Nanobody substitutions against KWG Leptospira from Roseburia faecis

The starting design was a 122-residue nanobody that sat on KWG Leptospira from Roseburia faecis mainly through two loops. CDR2 lay against aromatic residues on the target's strands, with CDR1 alongside, while CDR3 ran across a more polar, charged surface.

Target, possibly one domain of the protein: MVIKAKYDDAYSFSDGLAKVRHGNKVQYINQAGKVKISKKIKNDDSDYMDFSEGLASFYQKNKFGYIDKKGKTAFILNASVTYADDFYEGMSIVYDKKGKIGYINNKGKIVIQPKYTDASIFQEGLAYVKVKNKYGFINKKGKTVVKPVYDRVSMFCNGLAYVEKNGKAFYIDKTGKKAIVLP

Starting nanobody: QVQLQESGGGLVQAGGSLRLSCAASGNLGGVILMGWYRQAPGKERELVAGIFILGATQYADSVKGRFTISRDNAKNTVYLQMNSLKPEDTAVYYCAVRGRAGYVDDSDHYYWGQGTQVTVSS

Folding the sequences together gives this model.
Amino acid sequence: MVIKAKYDDAYSFSDGLAKVRHGNKVQYINQAGKVKISKKIKNDDSDYMDFSEGLASFYQKNKFGYIDKKGKTAFILNASVTYADDFYEGMSIVYDKKGKIGYINNKGKIVIQPKYTDASIFQEGLAYVKVKNKYGFINKKGKTVVKPVYDRVSMFCNGLAYVEKNGKAFYIDKTGKKAIVLP
Amino acid sequence: QVQLQESGGGLVQAGGSLRLSCAASGNLGGVILMGWYRQAPGKERELVAGIFILGATQYADSVKGRFTISRDNAKNTVYLQMNSLKPEDTAVYYCAVRGRAGYVDDSDHYYWGQGTQVTVSS
């Protein structure tokens, strides 16, 4: 079925629902075009994000929270969180008031305390993090897997990550050992 | 990509004020944060102030109560109002935007302005 252009804004489907905007409402529709969740936006500083892994973040009254796919509040985060992103591999990036990055689980609990100046989502069980102007990698428990010695990195894909150190580029495996040396 | 156009820097006496502006254009669909960083000679670049797409703000401790970040969504422009300036605020100030963490798989995912000098004389 083709969804008619009756909405002010329409977004791609994510996790089986698409966010649409209609007047002062944010709604989530299924692929048949039926409204499954409808939320009023009463404050200028409130909005709702796309669903990822069964949850969608929202910002209201100076706090981030998440709703479930029934539109019910799953949890509210502490006001110290200034941004909360989508979930990837059961983890979401959060920022604190000092701009440090940490991670929450899908129950809203901080698993990795905000302390990094830069970080990625989790992919293939690892995320890159920046410590003292260098990049390394952590696992989902926040343990260092690759020490922060790199100037530039990619996320892991197919078991490999691109890294740069002192002008030299190569690939490492998920244990941090060189796998492919570039010319 | 994203283009950033900064203005408003200069020389000011201690206790004075300046207002920086940064107009963003280009593909803004993945941007989650706009803000200002600064770098003094011999120091690392540090966050000064930021504003997230949903409106939450953050400030460095050294500027709280003196600096205010604001946004004009219609113009895709952020402003940094800097009051009660001190000599230690002297730095190059960079406008920056950051994309969502999963938007770019490479750690080089910030877009930076060219920087504008702020000099606070005693």

All structures and binding outcomes here were computed, not measured. Residues are numbered sequentially along each chain, not by an antibody scheme, and every substitution is in the nanobody.

Mutant 1. G102F + D106K changed two CDR3 residues: Gly102 grazed target Ile121, and Asp106 formed a salt bridge with target Arg152. Predicted binding was essentially unchanged, and the start remained the current lead. Phe102 found no lasting partner. Lys106 lay against target Arg152 and Tyr162, where packing may have offset the repulsion between like charges.

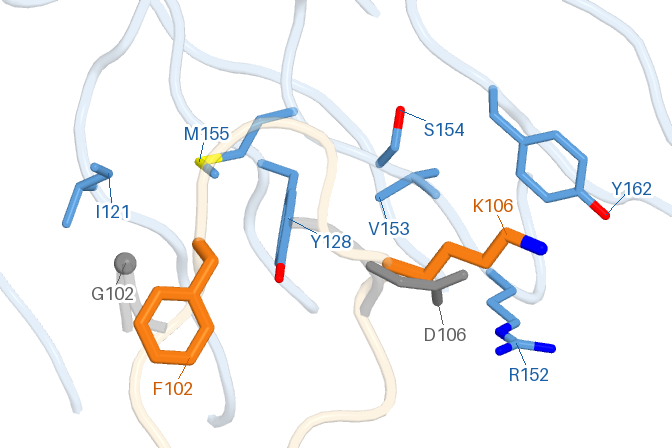
G102F + D106K near target Ile121, Arg152 and Tyr162, with old side chains gray, new ones orange and target residues blue. Each close-up shows one of several predicted models, with close polar atoms joined by dashes; only those that persist from model to model count as bonds in the text.

Mutant 2. D106E lengthened the acid that paired with target Arg152 and hydrogen-bonded through its backbone to target Tyr128. The predicted effect was neutral. Glu106 kept both interactions, so the extra methylene apparently added little.

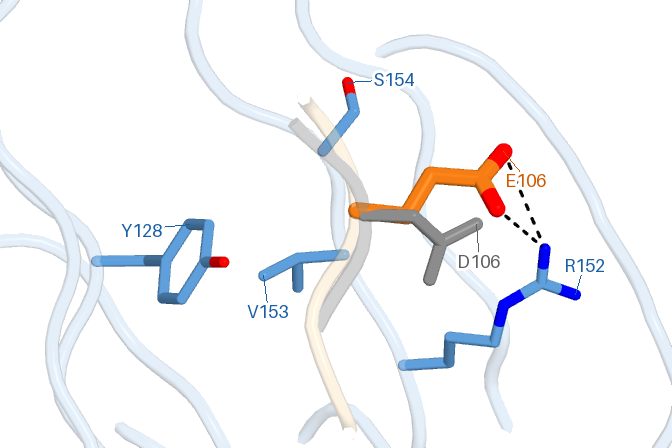
D106E beside target Tyr128 and Arg152.

Mutant 3. A56S added a hydroxyl to CDR2, where Ala56 rested on target Tyr59, Phe64 and Thr82. Predicted affinity rose sharply, and this became the current lead. Ser56 still touched both rings and hydrogen-bonded to the target Thr82 backbone, while nearby binder Gln58 rearranged its hydrogen bonds. Serine probably supplied a polar anchor while staying small enough to fit.

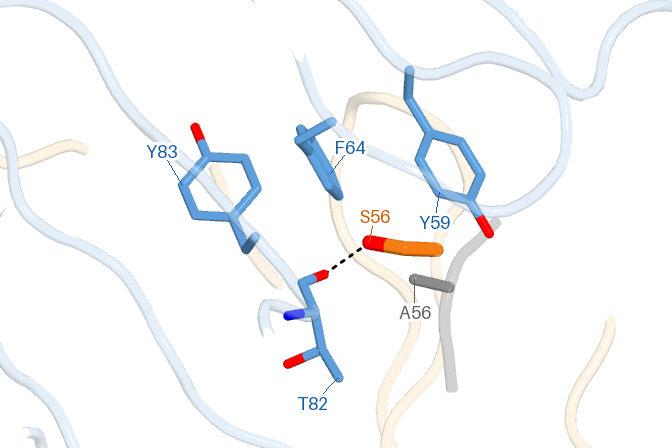
A56S among target Tyr59, Phe64 and Thr82.

Mutant 4. I53H + D105Y replaced CDR2 Ile53, which touched target Tyr83, and CDR3 Asp105, which lay on target Met155 and shared a backbone hydrogen bond with it. The pair was predicted to be tolerated without benefit and was not kept. His53 additionally reached target Met49. Tyr105 preserved the backbone bond, which needs no particular side chain.

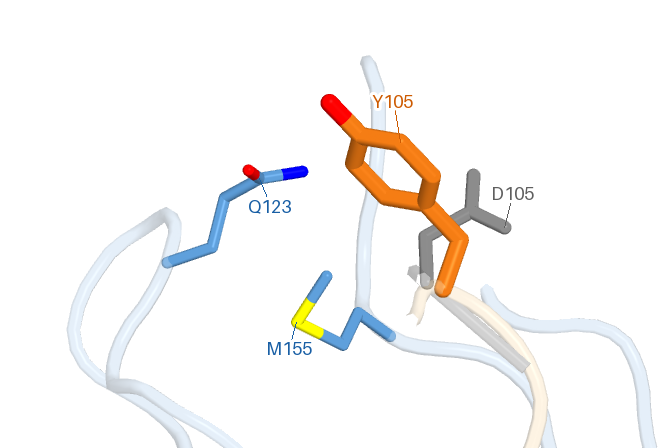
D105Y near target Gln123 and Met155.

Mutant 5. Q58L + H109R altered CDR2 Gln58, hydrogen-bonded to target Thr82 and the Lys97 backbone, and CDR3 His109, hydrogen-bonded to target Asp118 and Tyr128. Predicted binding was improved, and both substitutions were carried forward. Leu58 lay along target Lys97, Lys98 and Gly99, while Arg109 made a salt bridge with target Asp118 and bonded to the Ala119 backbone. Leucine suits the hydrocarbon stems of lysines and arginine suits an acid, so either could have contributed.

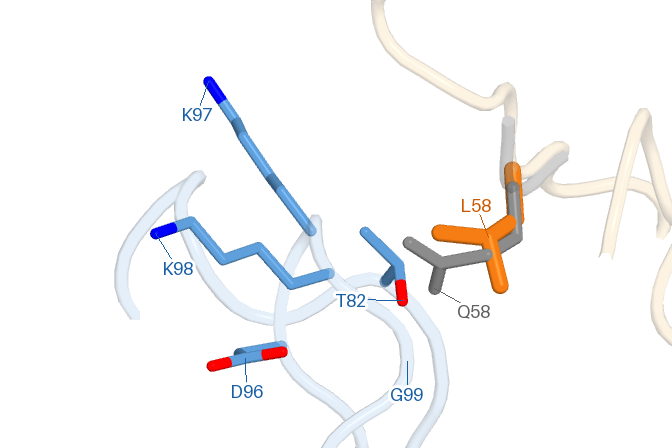
Q58L beside target Thr82, Lys97, Lys98 and Gly99.

Mutant 6. I32L + G99L changed CDR1 Ile32, then touching target Tyr95, and the binder's Gly99 in CDR3, which had no stable contact. The predicted effect was positive, making this the current lead. Leu32 reached both target Tyr83 and Tyr95, perhaps because its branching fitted the rings better. Leu99 still had no regular partner, though an indirect effect on the loop could not be excluded.

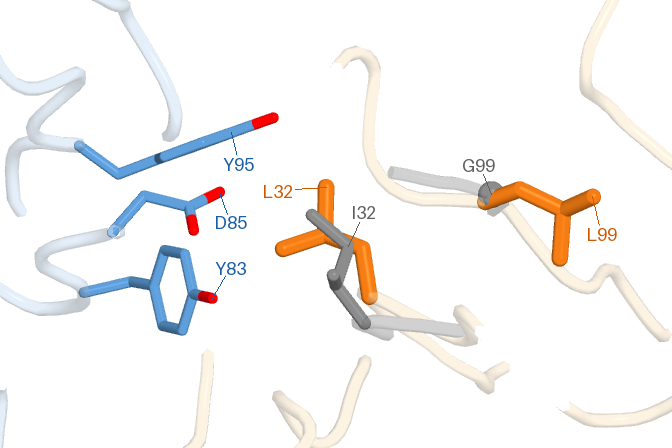
I32L + G99L near target Tyr83, Asp85 and Tyr95.

Mutant 7. S56Y + D108N replaced the serine bonded to target Thr82 and a CDR3 aspartate paired with target Arg152. Predicted affinity fell steeply. Tyr56 and Asn108 both stayed in contact with the target, but the hydrogen bond and the salt bridge were gone. Either loss, or the bulk of tyrosine, could have been responsible.

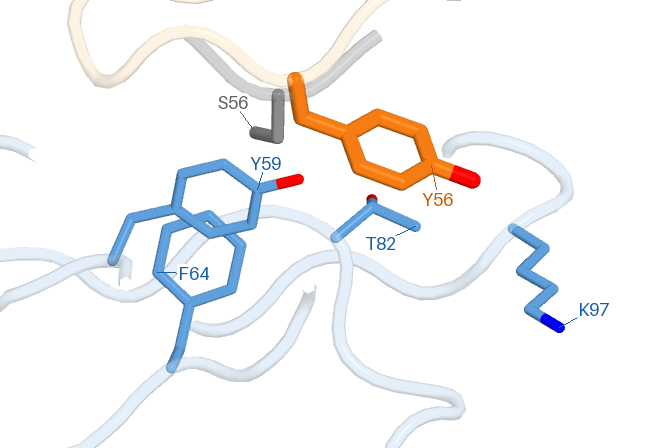
S56Y among target Tyr59, Phe64 and Thr82.

Mutant 8. D106F put a ring in place of another acid bridging to target Arg152. Predicted binding stayed about level, and the current lead stood. Phe106 settled against target Arg152, Ser154 and Tyr162, suggesting that packing could stand in for the charge pair.

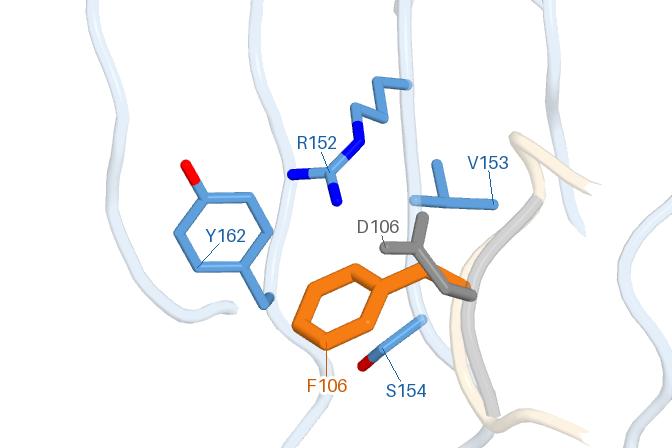
D106F beside target Arg152, Ser154 and Tyr162.

Mutant 9. L54M + A101T changed CDR2 Leu54, nestled among target Asp47, Tyr48, Met49, Ser57, Phe58 and Phe64, and CDR3 Ala101, which touched target Ser120. The pair was expected neither to help nor to hurt and was not adopted. Flexible Met54 kept leucine's neighbors and added target Tyr59 and Tyr83, while Thr101 bonded to the target Ile121 backbone. The contacts did not explain the lack of gain.

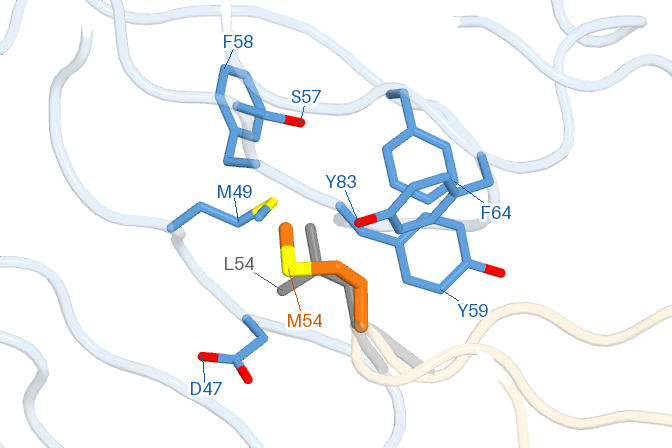
L54M among target Asp47, Met49, Phe58 and Phe64.

Mutant 10. L32N + S56A altered the leucine on target Tyr83 and Tyr95 and the serine bonded to target Thr82. The combination was predicted to be severely damaging. Asn32 retained only Tyr83, and Ala56 touched Thr82 without a hydrogen bond. Reduced nonpolar packing and the missing hydroxyl plausibly both mattered.

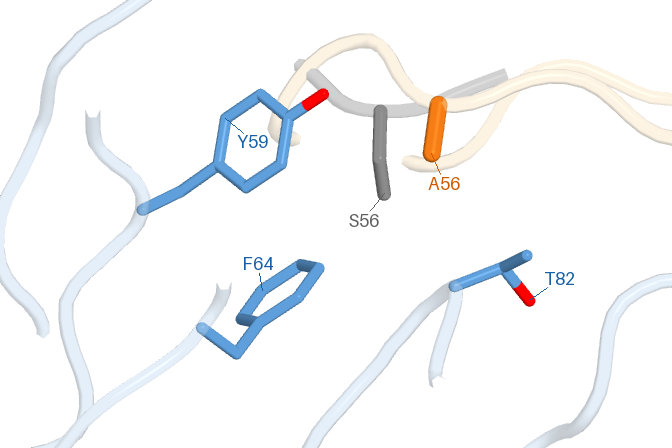
S56A, from the double substitution, near target Tyr59, Phe64 and Thr82.

Mutant 11. S56A alone removed the hydroxyl that bonded to the target Thr82 backbone. Predicted binding was reduced. Ala56 still touched target Tyr59, Phe64 and Thr82, which pointed to the hydrogen bond as serine's advantage. The drop was smaller than in mutant 10, suggesting that L32N had carried its own cost.

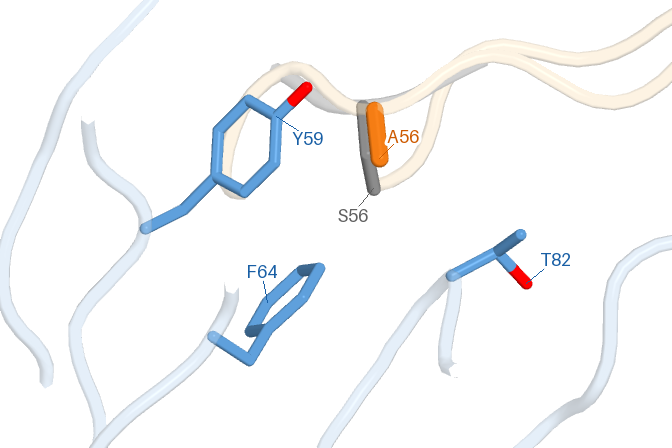
S56A alone, near target Tyr59, Phe64 and Thr82.

Mutant 12. D105Y replaced the aspartate that lay on target Ser154 and Met155 and bonded to the latter's backbone. Predicted affinity held steady, so the current lead was retained. Tyr105 hydrogen-bonded to target Gln123, touched Cys157 and paired backbones with Met155, apparently an even trade.

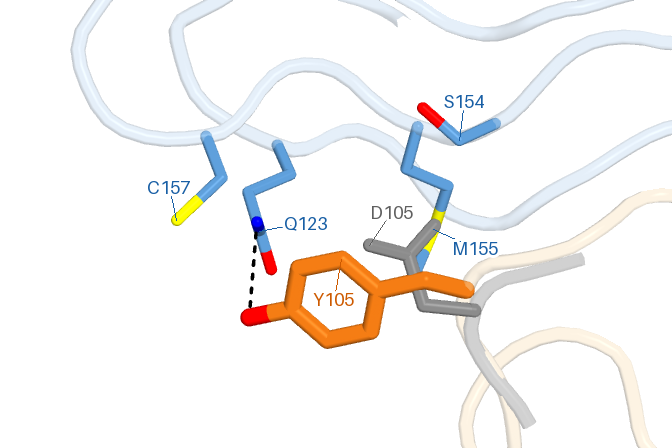
D105Y beside target Gln123, Met155 and Cys157.

Mutant 13. L54V + S56L shortened the leucine that reached target Asp47, Met49 and their neighbors, and enlarged the residue bonded to target Thr82. The predicted effect was strongly negative. Val54 touched only target Phe64, probably being too short to fill the site, and the Leu56 side chain could not hydrogen-bond. Their shares of the loss were not separated.

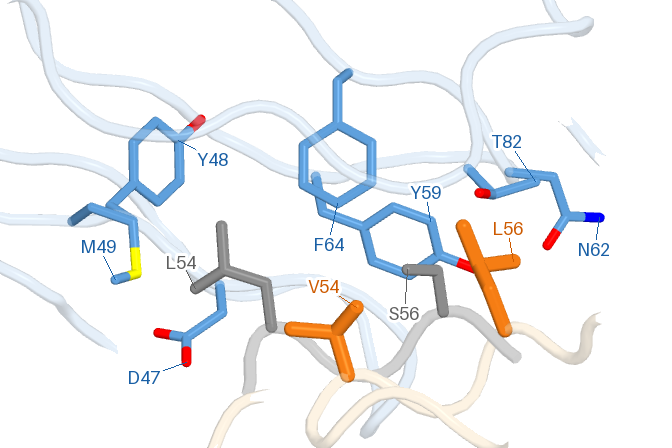
L54V + S56L among target Met49, Tyr59, Phe64 and Thr82.

Mutant 14. F52L + D108W changed CDR2 Phe52, which spanned target Thr82, Tyr83 and Tyr95, and binder Asp108, a partner of target Arg152. Predicted binding was greatly reduced. Leu52 reached only Tyr83, and Trp108 lay on Arg152 with no salt bridge. Lost aromatic packing, lost charge pairing or both were the likely cause.

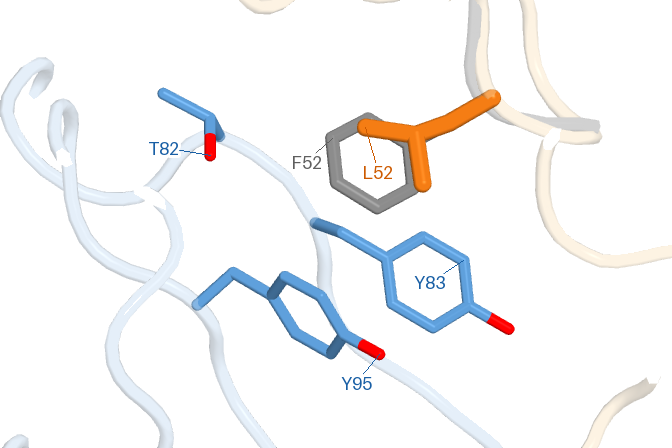
F52L beside target Thr82, Tyr83 and Tyr95.

Mutant 15. L32W + I53L altered two residues that touched target Tyr83, with Leu32 also on target Tyr95. The pair was expected to hurt. Trp32 kept both tyrosines, Leu53 moved to target Met49, and binder Arg98 lost its hydrogen bond to Tyr95. Crowding by tryptophan or thinner cover of Tyr83 may have been to blame.

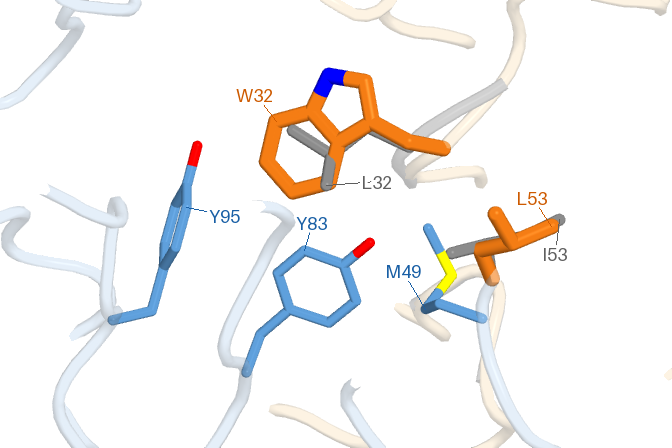
L32W + I53L near target Met49, Tyr83 and Tyr95.

Mutant 16. L54F + S107Q enlarged Leu54, seated by target Met49 and Phe64, and CDR3 Ser107, which lay against target Tyr128 and Tyr135 and bonded twice to the Val153 backbone. Predicted affinity fell a long way. Phe54 exchanged target Tyr48, Ser57 and Phe58 for Tyr59 and Tyr83. Gln107 made other hydrogen bonds but lost the backbone pairing with Val153. Either side chain may have been too large.

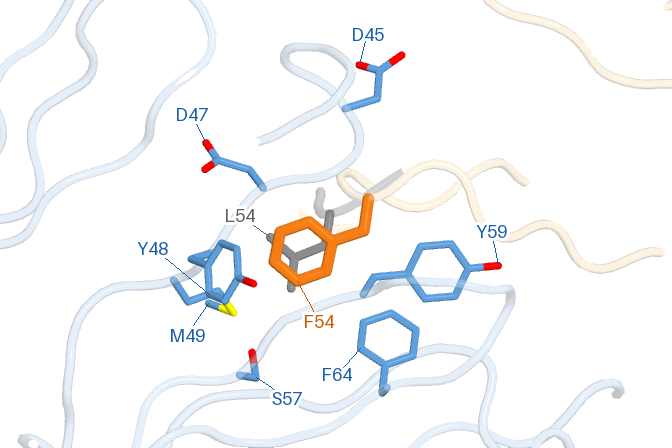
L54F among target Asp47, Met49, Tyr59 and Phe64.

Mutant 17. L54F + D106S again replaced the leucine by target Met49 and Phe64, this time along with an acid paired to target Arg152. The predicted effect was negative. The nanobody shifted: Phe54 touched only target Tyr59, Phe64 and Tyr83, binder Phe52 left its two tyrosines, and Ser106 made the contacts that binder Ser107 had held. This rearrangement prevented assigning the loss to one substitution.

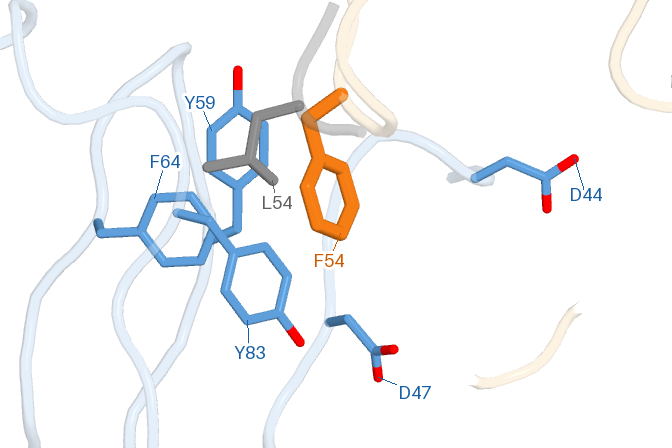
L54F near target Tyr59, Phe64 and Tyr83, with the old binder overlaid on the new pose.

Mutant 18. L58G removed the side chain lying on target Lys97 and Gly99. It was predicted to be damaging. Gly58 made no lasting contact, which suggested that leucine's packing had been useful.

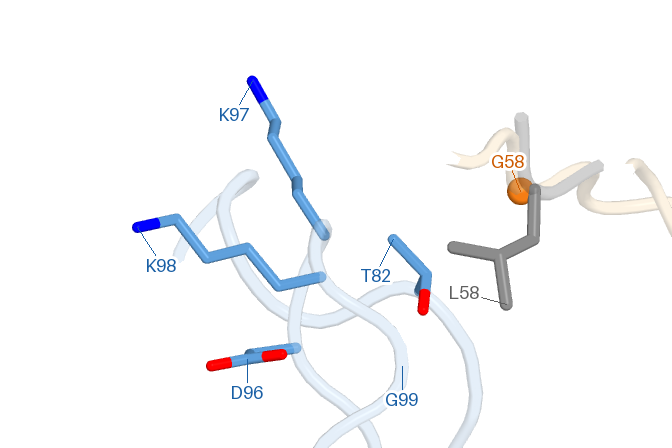
L58G beside target Lys97, Lys98 and Gly99.

The best design was mutant 6, which carried I32L + A56S + Q58L + G99L + H109R. Its interface was confidently modelled, and its predicted binding was greatly improved over the start.

Final nanobody: QVQLQESGGGLVQAGGSLRLSCAASGNLGGVLLMGWYRQAPGKERELVAGIFILGSTLYADSVKGRFTISRDNAKNTVYLQMNSLKPEDTAVYYCAVRLRAGYVDDSDRYYWGQGTQVTVSS

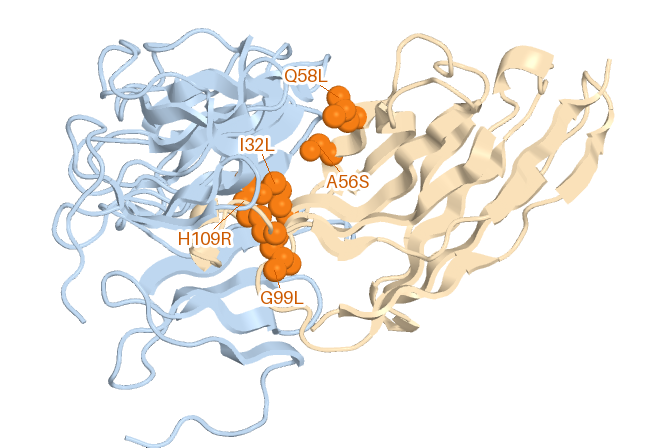
The final complex, with the target pale blue, the nanobody pale orange and side chains that differ from the start as orange spheres.

The predictions favored a binder that fitted closely against the target's aromatic patch. The clearest preference was for Ser56, small and able to bond to the target Thr82 backbone. Around it they favored leucine or methionine at binder position 54, leucine at 58 and, on evidence from paired substitutions, leucine at 32 and phenylalanine at 52. In CDR3, also from paired substitutions, they favored a small Ser107 against the target Val153 backbone, an acidic Asp108 facing target Arg152 and a basic Arg109 facing target Asp118. Binder positions 105 and 106 accepted quite different side chains without gain. The predictions argued against losing the serine at 56 or the side chain at 58 and, less certainly, against valine or phenylalanine at 54 and a polar or very bulky residue at 32.